# Substitutions in an antibody Fv directed at a DUF2188 domain-containing protein

The site on the Algoriphagus DUF2188 domain-containing protein posed a mixed chemical problem. Its strands interspersed isoleucines with acidic and basic residues, so a binder had to accommodate nonpolar surface, charges of both signs and backbone hydrogen-bonding groups in close succession.

Target sequence: MSTKDISGDLKKKFMESIEFHKDHVHVVEMSEGWVIKREGSKKTIQTASSQEAAMKAIHELKNVSKVYVHPKVGDISIEKME

Starting Fv: VH: QVQLQESGPGLVKPSETLSLTCTVSGGSISSSSYDWGWIRQPPGKGLEWIGSIHNSGSTYYNPSLKSRVTISVDTSKNQFSLKMNSMTAADTAVYYCARLNERANKKKKRLRVSDKDYWGQGTLVTVSS VL: QSALTQPPSVSGAPGQRVAISCTGSSASIGSSIVIHWYQQLPRTAPKLLIYGNSLRASGVPDRFSGSQSGTSASLVITGLQPEDEADYFCQSSNFNSSFSVFGTGTKVTVL

In silico complex, binder last:
Amino acid sequence: MSTKDISGDLKKKFMESIEFHKDHVHVVEMSEGWVIKREGSKKTIQTASSQEAAMKAIHELKNVSKVYVHPKVGDISIEKME
Amino acid sequence: QVQLQESGPGLVKPSETLSLTCTVSGGSISSSSYDWGWIRQPPGKGLEWIGSIHNSGSTYYNPSLKSRVTISVDTSKNQFSLKMNSMTAADTAVYYCARLNERANKKKKRLRVSDKDYWGQGTLVTVSS
Amino acid sequence: QSALTQPPSVSGAPGQRVAISCTGSSASIGSSIVIHWYQQLPRTAPKLLIYGNSLRASGVPDRFSGSQSGTSASLVITGLQPEDEADYFCQSSNFNSSFSVFGTGTKVTVL
């Protein structure tokens, strides 16, 4: 039990702030193309035949601050929109 | 397996220049997509990023240290180095070299991220008369 | 340099949930800043734990999670284990600048 640290009030505050960022969009490479979805959503916004086409589609979306690009092989890249 | 090892003097006199080298084995600096960095930690205290370098020569420095820090890379020796001028007692710390989990491209506002990082074991540098 | 502020220490019994805050200015954390978290076991180098705000590094169990909201970020450990006793640091990475900022560090004690 915590006896010397920041109170349970701060602990509770940060637990309640843990949530999905709806302004973050994920672009995921799949076997048949690229899938575009918002973070935390199970709904696919759309699909695209290439990463370039996916990024073009994302530039037409509202309220996007960051794009996470998940290739099938290799590391993730994060792009700041604007 | 990529391994990093710091080398250099453990004792530096005030006002002198610290020179550290990081030797990379089990992997190649010239083929890496990620930045190589220097981080320090005063005893019992937190971490401070000093700076980083990509194998292309692009460098990034902590603004509070930039005036006295130089980071360089020698791909033929598979090494990268730190020089820090005008050392004081406040610079006493464990110095780590690392292959960072990120590569920044500030022109494109893009950050490539990796699920792994690699660190040396650290070397204590004491600044004392 | 302006540091990200973390509580100096937190503690919990095995199996409990603990949270570590990381608070800074909009220049340090803000909506455009990417947060990483590191675990540092005694007398060892730090090791990446969480990257890109919420992604787990290689080999990190799912009882570790990260998030960011406003000028704060949080690391949560559920099902606290004795091996989680370590120092934890947040780090902000900025797209627009050549520098990175570490938090002040938090010691997690397992009772």

All structures and binding outcomes described here came from computation, not experiment. Binder residues carry the prefix HC (heavy chain) or LC (light chain), whereas target residues have none. Numbering is sequential along each chain.

## 1. HC L111I and HC D117A

As a result of HC L111I and HC D117A, predicted affinity rose above that of the starting design. Both lay in CDR-H3. HC 111 kept its backbone hydrogen bond with the backbone of I78, and HC 117 made no persistent target contact in either form. LC I33 lost a backbone hydrogen bond to K66. These contacts did not explain the gain, although β-branched isoleucine may have favored an extended backbone. Both substitutions were carried forward.

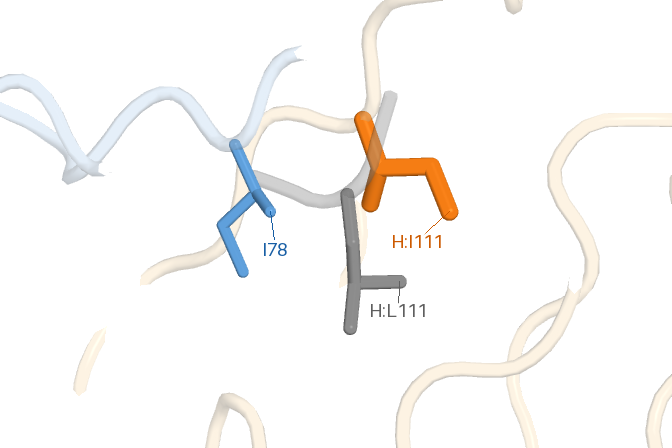
HC L111I beside I78, with the old side chain gray, the new one orange and target residues blue. Here and below, any dashes link polar atoms that lie close in one sampled model; the text goes by what most predictions agree on, which may be fewer bonds.

## 2. HC I111F and LC V34Y

The net result of HC I111F and LC V34Y was much poorer predicted binding. Previously, HC I111 had paired with the backbone of I78 while LC V34, in CDR-L1, rested against the same residue. The variant could not be placed reliably on the target. Aromatic rings may have crowded this region, but the step could not separate their effects. Neither was kept.

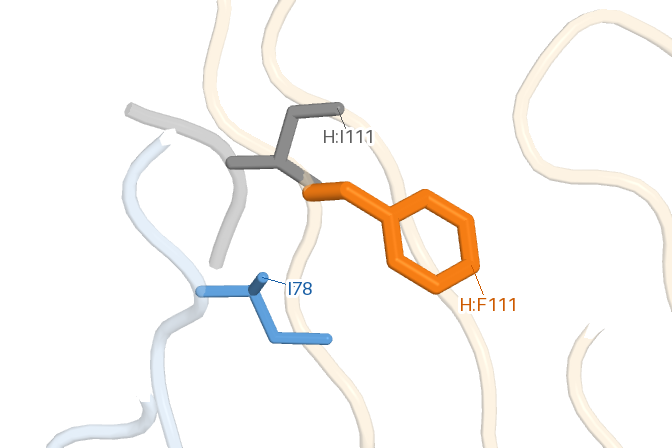
HC I111F shown with I78.

## 3. LC I33T

When LC I33T was evaluated, the variant was predicted to bind more strongly than the best design so far. This CDR-L1 residue only grazed K66 before and after, so the contacts offered no clear cause. A smaller, polar side chain may have suited a position with little target surface to bury. The substitution was retained.

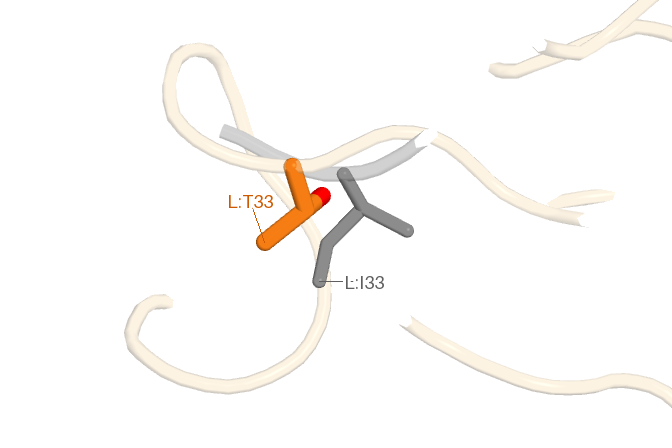
LC I33T, with no target residue near enough to be drawn.

## 4. HC K109E

HC K109E left the Fv about as good a binder in the prediction. Glutamate preserved the main-chain hydrogen bond between this CDR-H3 position and K80 and added packing against that lysine, but formed no salt bridge. Tolerance of the reversal suggested that charge mattered little here. Lysine stayed in place.

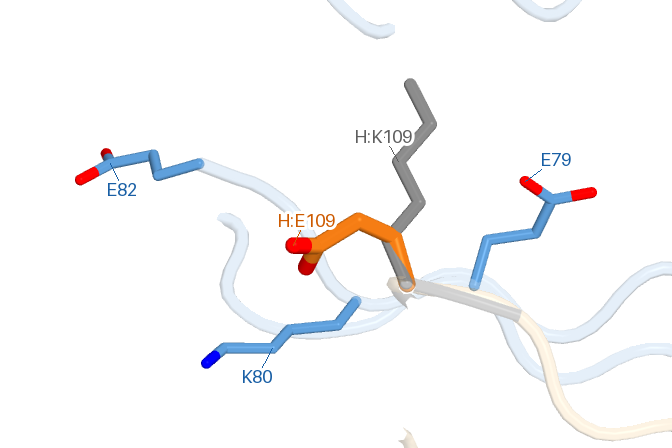
HC K109E shown with E79, K80 and E82.

## 5. HC V113A and LC S54T

The next pair, HC V113A and LC S54T, hurt modelled binding. In CDR-H3, alanine kept the backbone pairing with I76 but gave up valine's packing against I76 and I78. In CDR-L2, threonine brushed S17 as well as E39, and nearby LC L55 gained contact with H70. Reduced cover of the two isoleucines was a plausible cause, although neither substitution was tested alone. Both were discarded.

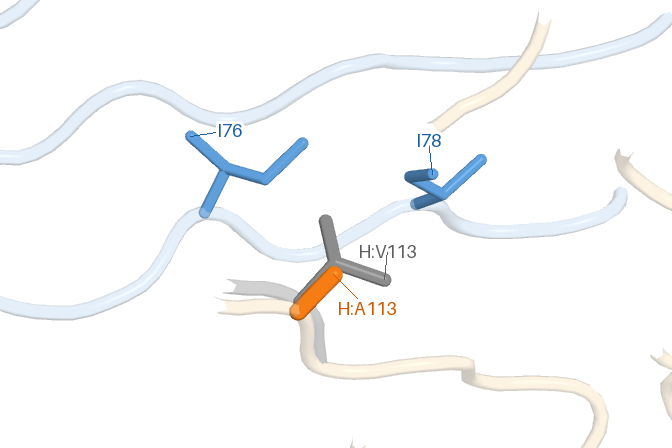
HC V113A shown with I76 and I78.

## 6. HC K109N

With HC K109N, computed affinity toward the target was gained. Asparagine maintained the backbone bond with K80 and packed against it. Elsewhere, LC S54 formed a main-chain hydrogen bond with M15, and LC S65 settled against that methionine. Because glutamate had also packed against K80 without benefit, the gain may have owed more to these indirect LC contacts. The substitution was carried forward.

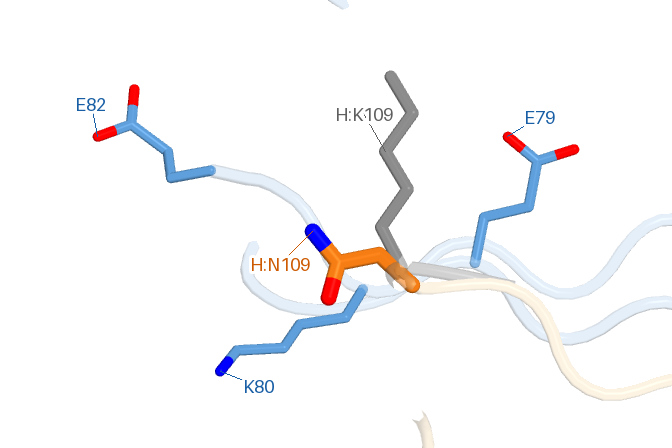
HC K109N shown with E79, K80 and E82.

## 7. HC Y34N

The outcome of HC Y34N was far poorer predicted binding. The CDR-H1 tyrosine had hydrogen-bonded to D75, whereas asparagine made no lasting contact, probably because it was too short to reach the carboxylate. The Fv shifted on the target, separating HC R112 from S77, LC S54 from M15 and LC L55 from F14. Tyrosine was kept.

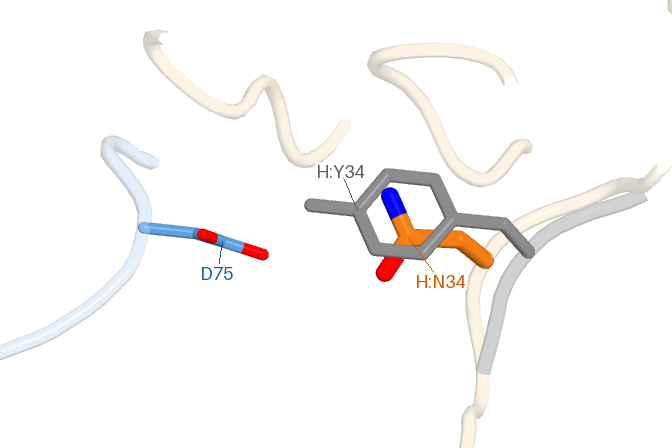
HC Y34N shown with D75.

## 8. LC V34Y

Evaluated alone, LC V34Y gave a variant expected to bind much more weakly than the best design so far. Valine had lain against I78, but tyrosine found no stable partner, and the binding orientation changed. LC R17 met F14, while LC S54, LC L55 and LC R56 lost contacts with F14 or M15. The ring was probably too large for the space beside I78, and it was rejected. It could thus have accounted for the loss in step 2, leaving the effect of HC I111F unresolved.

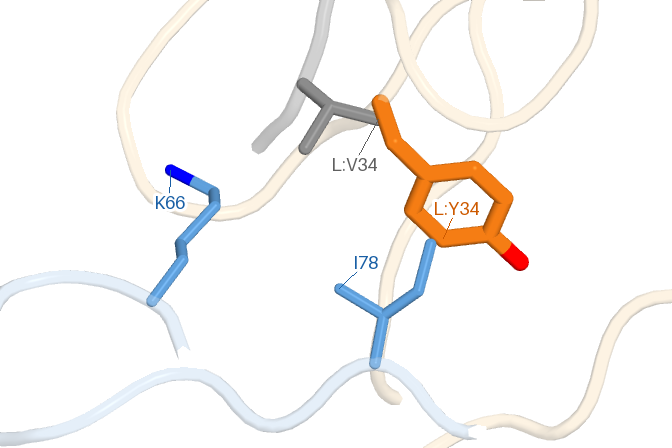
LC V34Y shown with K66 and I78.

## 9. HC S114K

HC S114K left the Fv a weaker predicted binder. Serine in CDR-H3 had scarcely reached D75, whereas lysine packed against it and formed a salt bridge. However, D75 lost its hydrogen bond from HC Y34 and its salt bridge with HC R103, and HC R112 left S77. The new cation apparently displaced the existing partners of an already satisfied carboxylate. It was not adopted.

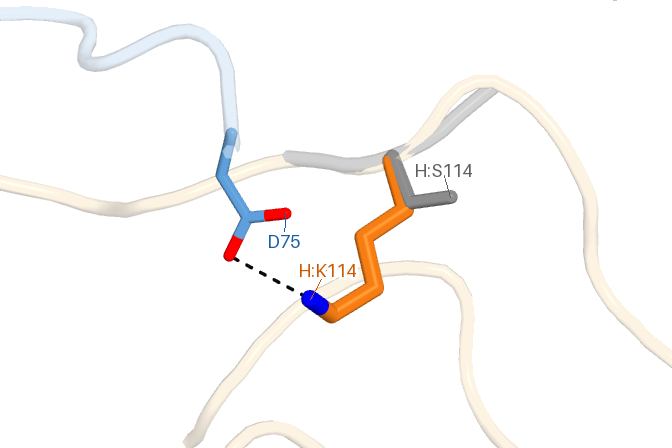
HC S114K shown with D75.

## 10. HC Y34L and HC N109T

Taken together, HC Y34L and HC N109T hurt computed binding severely. Leucine, lacking a hydroxyl, only skimmed D75. Threonine held the backbone bond with K80 but lost the packing. HC R112 moved from S77 to D75, and both the HC R103 salt bridge to D75 and the LC S54 bond to M15 disappeared. The resemblance to step 7 implicated the missing tyrosine, without excluding a contribution from threonine. Both were dropped.

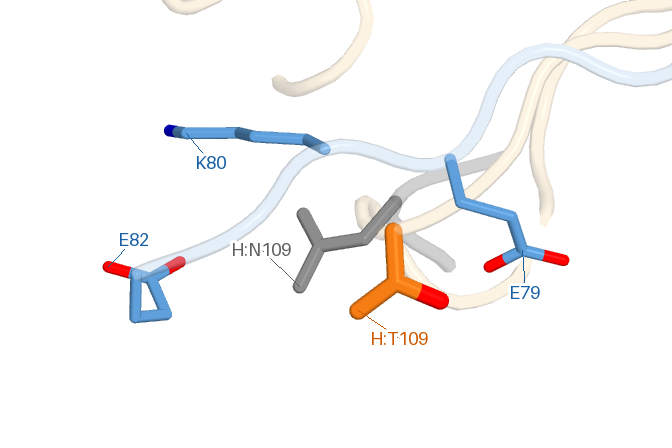
HC N109T shown with E79, K80 and E82.

## 11. HC I111E

As a result of HC I111E, much of the predicted affinity was lost. Isoleucine had paired with I78 through its backbone, but glutamate yielded no dependable model of the complex. The side chain therefore seemed to matter too, perhaps because a carboxylate would be costly to desolvate near I76 and I78 and would be repelled by D75. Isoleucine was retained.

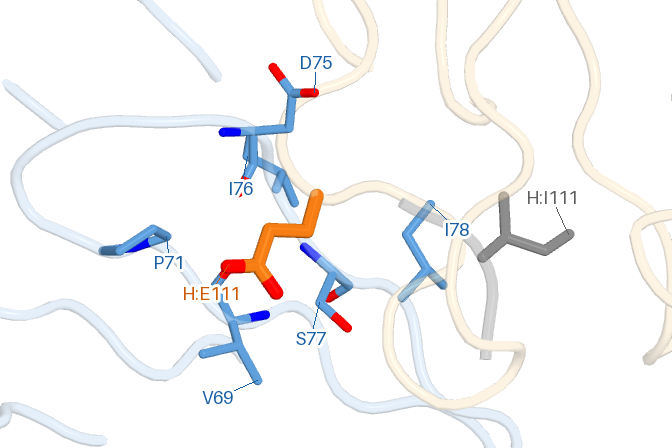
HC I111E laid onto the earlier design's pose, with V69, P71, D75, I76, S77 and I78.

## 12. HC Y34I and HC N109S

The net effect of HC Y34I and HC N109S was much poorer modelled binding. Isoleucine made only glancing contact with D75, and serine kept the backbone bond to K80 without packing against it. The links from HC R103 to D75, HC R112 to S77 and LC S54 to M15 were again lost. Serine's share was unknown, but every replacement of HC Y34 had fared badly, suggesting a need for both reach and a hydrogen-bond donor. Neither substitution was kept.

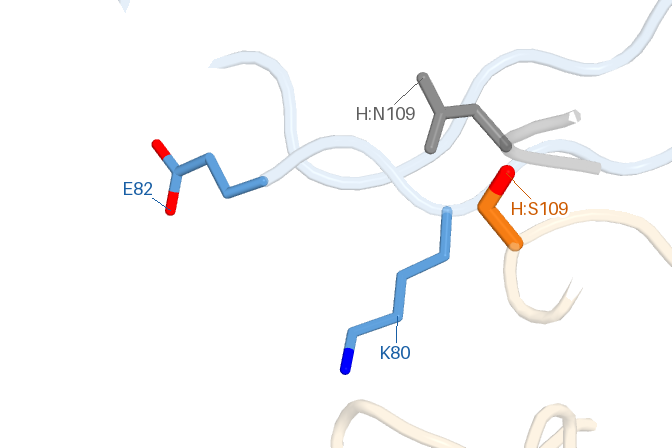
HC N109S shown with K80 and E82.

## 13. LC L55Q

On evaluation, the LC L55Q variant was predicted to bind far more weakly than the best design so far. The CDR-L2 leucine had nestled among K13, F14, Y68 and I76, whereas glutamine only brushed H26, Y68, H70 and I76. LC S54, LC R56 and LC S65 all lost contacts with M15. A polar amide was probably a poor match for this largely nonpolar patch, and leucine remained.

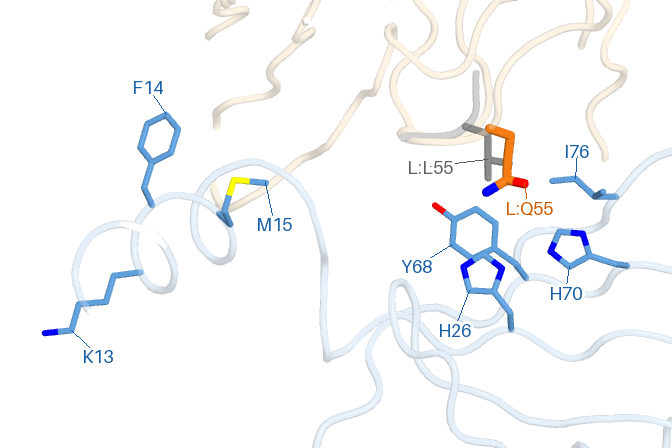
LC L55Q shown with K13, F14, M15, H26, Y68, H70 and I76.

## 14. LC G52D and LC S54P

LC G52D and LC S54P left the Fv a much weaker binder by prediction. Both CDR-L2 residues had formed backbone hydrogen bonds, glycine to Y68 and serine to M15, and no trustworthy bound arrangement emerged after their replacement. Aspartate may have lacked room, while proline removed an amide hydrogen and constrained the loop. Either could have been responsible, and both were discarded.

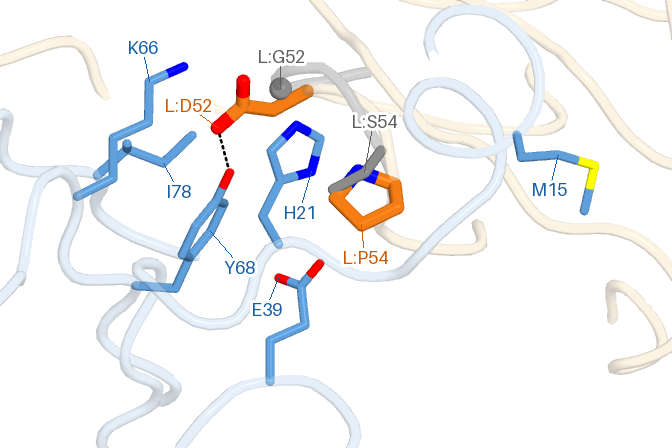
LC G52D and LC S54P shown with M15, H21, E39, K66, Y68 and I78.

## 15. LC N53D

Another CDR-L2 substitution, LC N53D, helped predicted binding. Asparagine's hydrogen bond to Y68 gave way to a salt bridge with K66 and packing against H24. HC N109 gained a hydrogen bond to E82, and LC T33 replaced LC S31 as a backbone partner of K66. The new charge pair plausibly helped outweigh the lost contacts of LC S54 with M15 and LC L55 with F14. The substitution was retained.

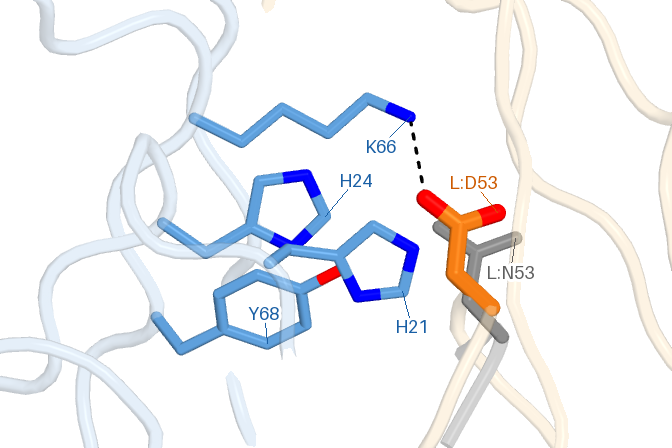
LC N53D shown with H21, H24, K66 and Y68.

## The resulting design and the preferences of the site

The best design overall combined HC K109N, HC L111I, HC D117A, LC I33T and LC N53D. It was predicted to bind far better than the starting Fv, through a confidently modelled interface.

Final Fv: VH: QVQLQESGPGLVKPSETLSLTCTVSGGSISSSSYDWGWIRQPPGKGLEWIGSIHNSGSTYYNPSLKSRVTISVDTSKNQFSLKMNSMTAADTAVYYCARLNERANKKKNRIRVSDKAYWGQGTLVTVSS VL: QSALTQPPSVSGAPGQRVAISCTGSSASIGSSTVIHWYQQLPRTAPKLLIYGDSLRASGVPDRFSGSQSGTSASLVITGLQPEDEADYFCQSSNFNSSFSVFGTGTKVTVL

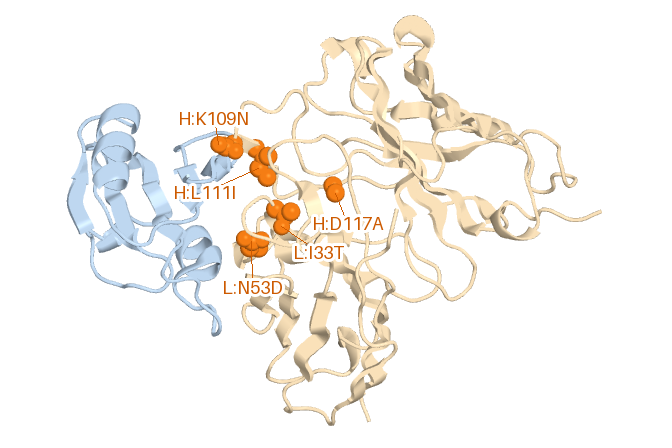
The final complex, with the target pale blue, the binder pale orange and side chains that differ from the start as orange spheres.

The predictions favored a CDR-H3 whose backbone paired with K80, I78 and I76 through HC 109, HC 111 and HC 113, best occupied by asparagine, isoleucine and valine, respectively. They also favored nonpolar cover of I76, I78 and Y68, supplied by HC V113, LC V34, LC L55 and the unvaried LC F95. Around this core, the preferred designs had tyrosine at HC 34 alongside HC R103 to engage D75, aspartate at LC 53 facing K66, and threonine at LC 33.

The predictions disfavored a bulky ring at LC 34, a negative charge at HC 111, a polar amide at LC 55, loss of the HC 34 tyrosine and a competing cation at HC 114. Less certainly, because the evidence came from paired substitutions, they argued against shortening HC V113, replacing LC G52 or placing proline at LC 54.